Single replacements in a minibinder against an ApeI dehydratase-like protein

The site on this target, an ApeI dehydratase-like domain-containing protein from Thermodesulfobacteriota, mixed nonpolar side chains with charged groups and exposed backbone across helices, strands and loops. The chemical problem for a 64-residue binder was to cover such a varied surface while compensating for any polar groups it stripped of water. Every structure here was predicted, and each verdict on binding rests on calculation rather than measurement.

Target sequence: MSQIRNALLECQTSAATLLEDVVCQRYCLPADFVGFDGHFPDYPIVPAVVQILMAQIVAEQHLGTQLSIRAIDRSKFHRQLKPLDLIDTYCQPKEVRGKAVIDCQLKVDDEVVAAFWLVLNGENQG

Starting binder sequence: GLVRARFDAKTGTLTVDADSPEDEEKLKTPEYQNAIRNATRYLKEMVAPDGVENLEFPPSLLQI

In the starting model, the binder's second helix lay against target F40, I4, V49, V50 and L53. Its third strand and tail reached target I72, S75, F77 and A48. Each design below made one replacement in the running best, which at first was this starting binder.

Design 1. Computational assessment placed N38S below the running best. Binder N38, in the second helix, had only grazed target D37, and with serine there the complex had no reliable pose. So slight a contact did not explain the loss. The asparagine was kept.

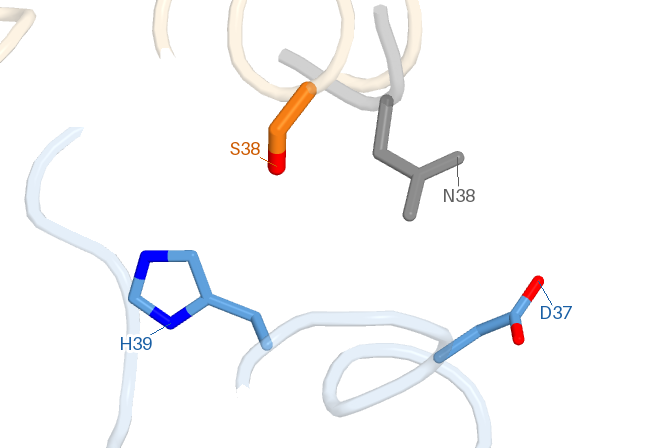
Close-up of N38S near target D37 and H39, with the old side chain gray, the new one orange and target residues blue. In every panel, a dashed line is a polar contact in that particular model; some don't hold up in repeat predictions, and the text doesn't count them.

Design 2. Versus the running best, G51V was predicted to be the stronger binder. The loop glycine had merely brushed target N121, whereas valine packed against target R70. Binder F57 also gained contact with target I72, although binder Q63 lost its backbone hydrogen bond to target A48. Arginine has a hydrocarbon stem that suits a small nonpolar neighbor, and valine may also have stiffened the loop. G51V was carried forward.

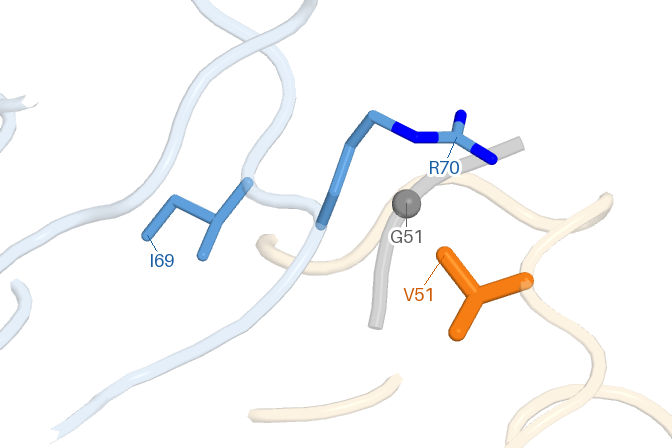
G51V beside target I69 and R70, with the old binder laid onto the new pose.

Design 3. In the model, A35L appeared strongly unfavorable to binding. Both alanine and leucine at this helix position rested on target F40, but with leucine the pose shifted. Binder E31 left F40, binder A48 lost its backbone hydrogen bond to target I69, and binder D50 lost its salt bridge to target R70. New contacts from binder E45 to target R5 and L53, and from binder L55 to R70, did not compensate. Leucine was probably too bulky for the space beside the ring, and alanine stayed.

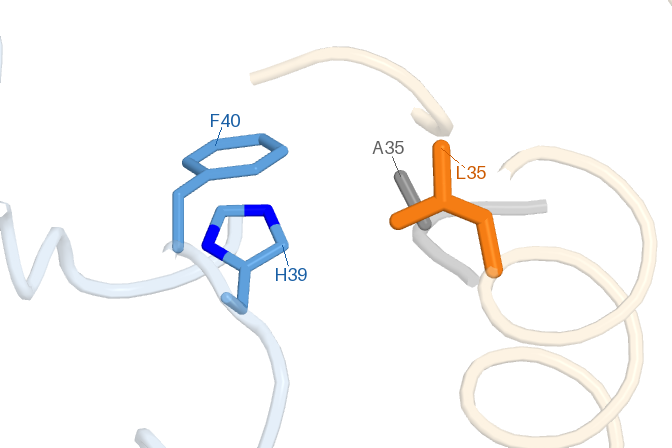
A35L next to target H39 and F40.

Design 4. With L55N, the predicted binder ranked below the running best. Leucine in the third strand had packed on target A71 and I72, while asparagine made only glancing contact with these and R70. The salt bridge from binder D50 to target R70 also disappeared. A short polar amide was probably a poor cover for this largely nonpolar stretch, so leucine remained.

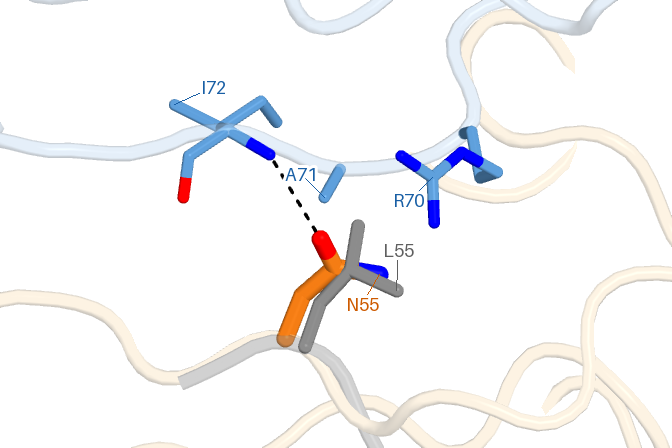
L55N alongside target R70, A71 and I72.

Design 5. For A48G, predicted binding held about steady. Binder A48, in a loop, had formed a backbone hydrogen bond with target I69, and glycine kept no stable contact. The pose moved, parting binder L43 from target V49, and binder D50 and V51 from target R70. In exchange, binder E45 packed on target I4 and engaged target R5 through a backbone hydrogen bond and a salt bridge. Gains and losses seemed to cancel, and the replacement was not adopted.

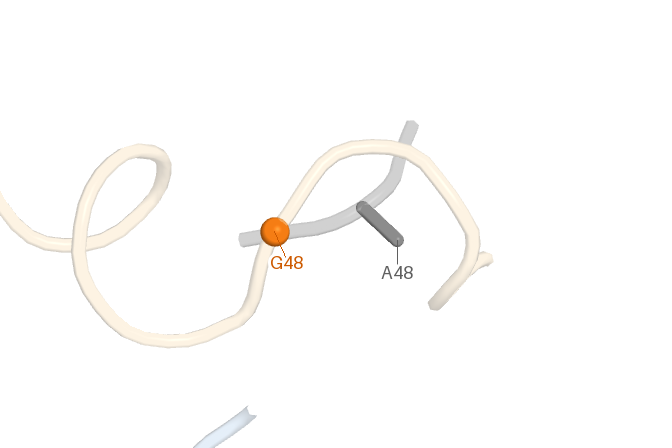
A48G with the old binder laid onto the new pose and no target residue close enough to be drawn.

Design 6. P58E greatly improved computed binding. Proline, in the loop just after the third strand, had packed on target S75, and glutamate instead made a backbone hydrogen bond to it. Neighboring binder F57 gained packing on target A48, V49 and F77, while the salt bridge from binder D50 to target R70 was lost. Proline lacks an amide hydrogen and restricts the chain, so the benefit may have come from freeing the backbone and seating F57, more than from the new charge. P58E was carried forward.

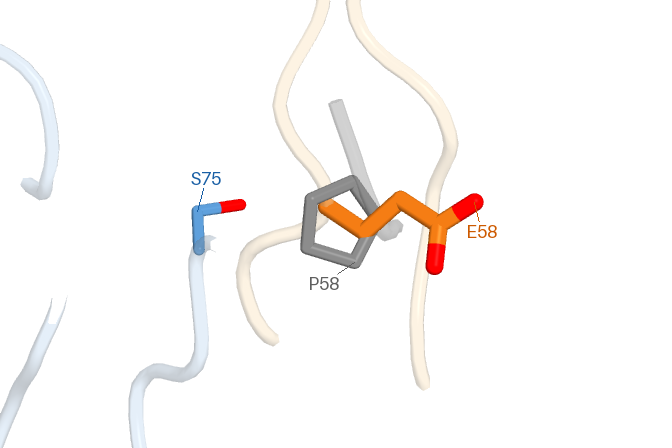
P58E beside target S75.

Design 7. Evaluation of the predicted complex put F57V far below the running best. The phenylalanine in the third strand had packed among target A48, V49, I52, I72 and F77, and valine held on to none of them. The backbone hydrogen bond from binder E58 to target S75 went too. Although nonpolar, valine was apparently too short to reach into this pocket. Phenylalanine was retained.

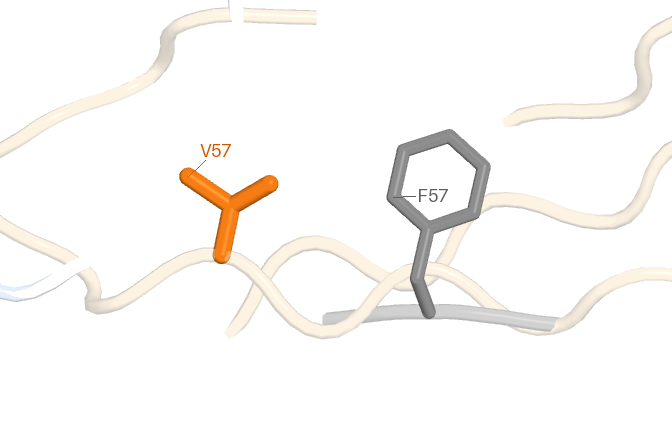
F57V with the old binder laid onto the new pose and no target residue near enough to be shown.

Design 8. Against the running best, L55E was expected to be a much weaker binder. Leucine had covered target R70, A71 and I72, whereas glutamate packed only on R70 and formed a salt bridge with it. The pose shifted, taking binder Y42 off target V50 and binder F57 off target A48 and V49. New contacts from binder F57, L61 and Q63 to target A71, S75 and F77, respectively, did not rescue it. The ion pair was probably a poor trade for nonpolar coverage, and L55E was dropped.

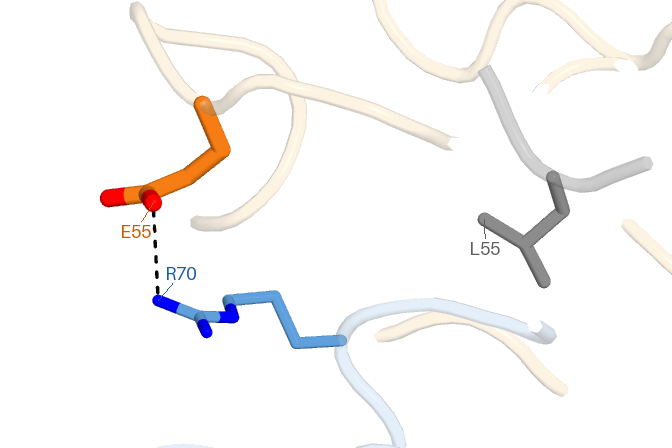
L55E and target R70, with the old binder laid onto the new pose.

Design 9. F57M, when placed in the running best, seemed unfavorable to predicted binding. Methionine preserved the phenylalanine's packing on target V49, I52, I72 and F77 but missed target A48, and binder E58 again lost its hydrogen bond to target S75. The penalty was milder than with valine. This suggested that a long flexible chain could partly fill the pocket but that a broad, rigid ring filled it better. Phenylalanine stayed.

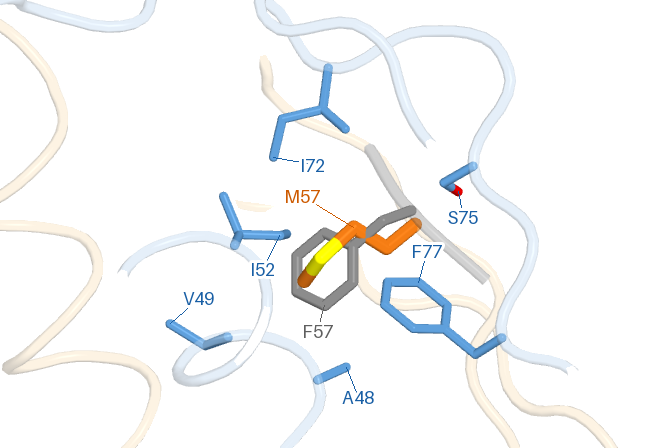
F57M among target A48, V49, I52, I72, S75 and F77.

Design 10. With Y32V, the modelled binder fell below the running best. Tyrosine in the second helix had packed on target F40, which valine scarcely reached. Binder F57 lost target I52 and I72, and binder E58 lost its bond to target S75. Meanwhile binder E53 gained a salt bridge to target R70, and binder L62 met target I45. The larger aromatic side chain probably helped hold the helix against F40, and valine also favors helices less. Tyrosine was kept.

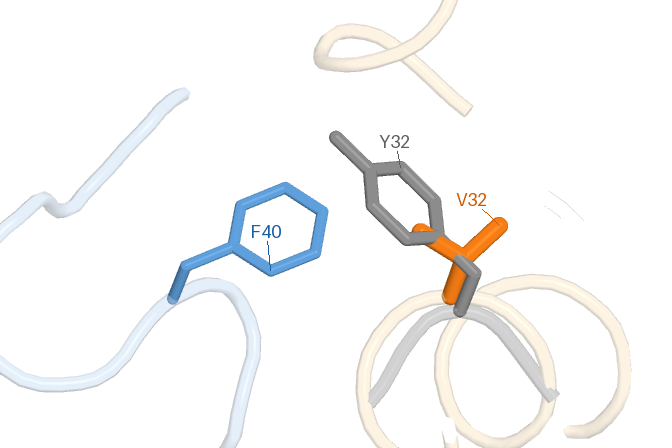
Y32V next to target F40.

Design 11. L55W left predicted binding about where it was. Leucine had packed on target R70, A71 and I72; tryptophan packed on I69, A71 and I72 and hydrogen-bonded to the I69 backbone. Binder A35 gained contact with target F40 and binder E53 paired with target R70, but binder F57 lost target I72. Unlike asparagine and glutamate, the indole offered a broad nonpolar face, which may be why it was tolerated. With no clear gain, leucine remained.

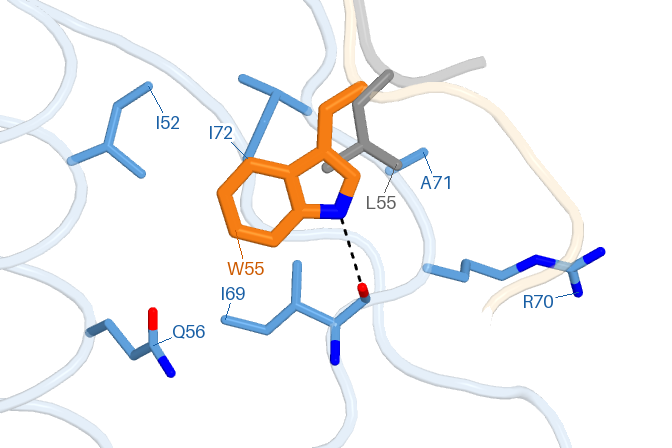
L55W amid target I52, Q56, I69, R70, A71 and I72.

Design 12. T40I sharply worsened the prediction of binding. Binder T40, in the second helix, had no steady contact with the target, yet the isoleucine variant could not be placed on the target with confidence. The contacts offered no explanation, though an effect on the binder's own fold was possible. Threonine was retained.

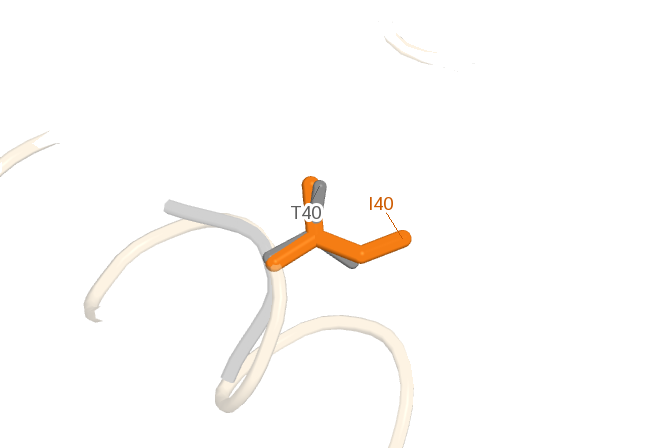
T40I, with no target residue close enough to be drawn.

Design 13. The calculation placed L55Q far below the running best. Glutamine hydrogen-bonded to the backbone of target R70, A71 and I72, where leucine had packed, but kept packing only on A71. These bonds probably did little more than replace bonds to water. Across the variants at this position, those that kept firm packing on target I72, leucine and tryptophan, fared best. L55Q was set aside.

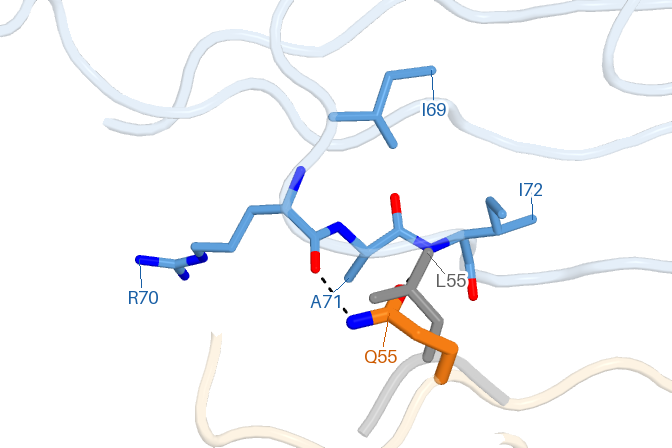
L55Q along target I69, R70, A71 and I72.

Design 14. Compared with the running best, N34R was predicted to bind more strongly. Asparagine in the second helix had only skimmed target D37 and G38. Arginine packed on both and formed a salt bridge with D37, and binder D50 regained its salt bridge to target R70. The longer, positive side chain plausibly bridged the gap to this acidic loop, adding an ion pair without giving up nonpolar packing. N34R was carried forward.

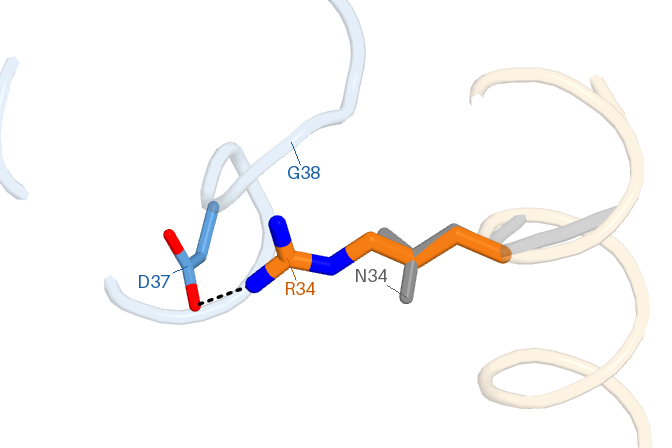
N34R beside target D37 and G38.

Design 15. In the model, I64V seemed highly unfavorable to binding. Both isoleucine and valine at the binder's C-terminus made only marginal contact with target H39 and P47. Elsewhere, binder F57 lost target I72, binder E58 lost its bond to target S75, and binder E53 took over from D50 as the partner of target R70. The local contacts did not explain so large an effect from removing one carbon. Isoleucine stayed.

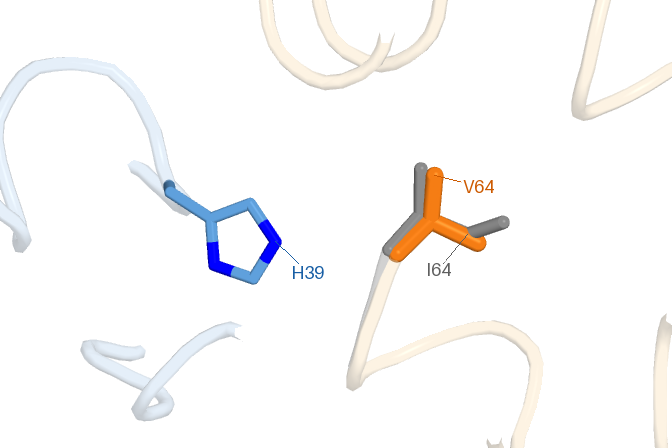
I64V near target H39.

Design 16. With L62S, the binder ranked below the running best in predicted binding. Leucine in the tail had packed on target F40, Y43 and Q80, while serine offered only a hydrogen bond to Q80. The links from binder A48 to target I69, binder D50 to target R70 and binder F57 to target I72 were also lost. A small hydroxyl probably could not make up for uncovering the aromatic patch, so leucine was kept.

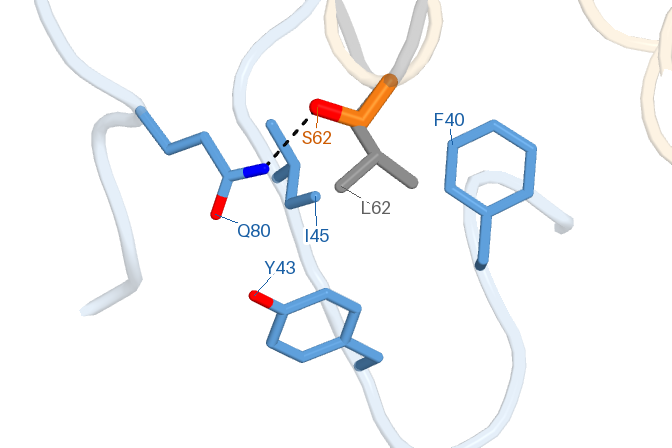
L62S among target F40, Y43, I45 and Q80.

The overall best was design 14, carrying N34R + G51V + P58E. It ranked far above the starting binder in predicted binding, and its interface was modelled with confidence.

Final binder sequence: GLVRARFDAKTGTLTVDADSPEDEEKLKTPEYQRAIRNATRYLKEMVAPDVVENLEFEPSLLQI

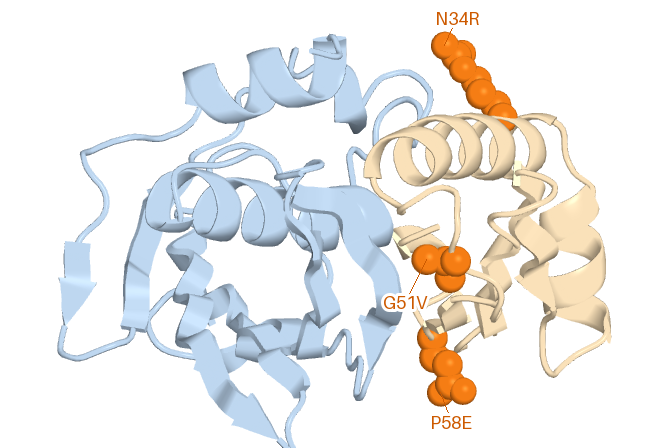
The whole final complex, with the target pale blue, the binder pale orange and the side chains that differ from the start as orange spheres.

For this target, the predictions favored nonpolar packing supported by well-placed polar contacts. Binder position 57 did best with phenylalanine in the pocket of target A48, V49, I52, I72 and F77, followed by glutamate rather than proline at 58 for a backbone bond to target S75. Position 55 needed a sizable nonpolar side chain, leucine or tryptophan, over target A71 and I72. Around target F40, the models preferred tyrosine at binder position 32, small alanine at 35 and leucine at 62. They also favored valine at 51 against target R70 and arginine at 34 against target D37. Binder Y42, L43 and M46 covered the nonpolar patch around target V49 in the final model, but were never varied.

The predictions argued against shrinking binder positions 32 or 57, crowding 35, and trading packing at 55 or 62 for hydrogen bonds or a salt bridge. They also favored leaving binder N38, T40 and I64 alone, since the replacements tried there were costly despite little or no direct contact with the target.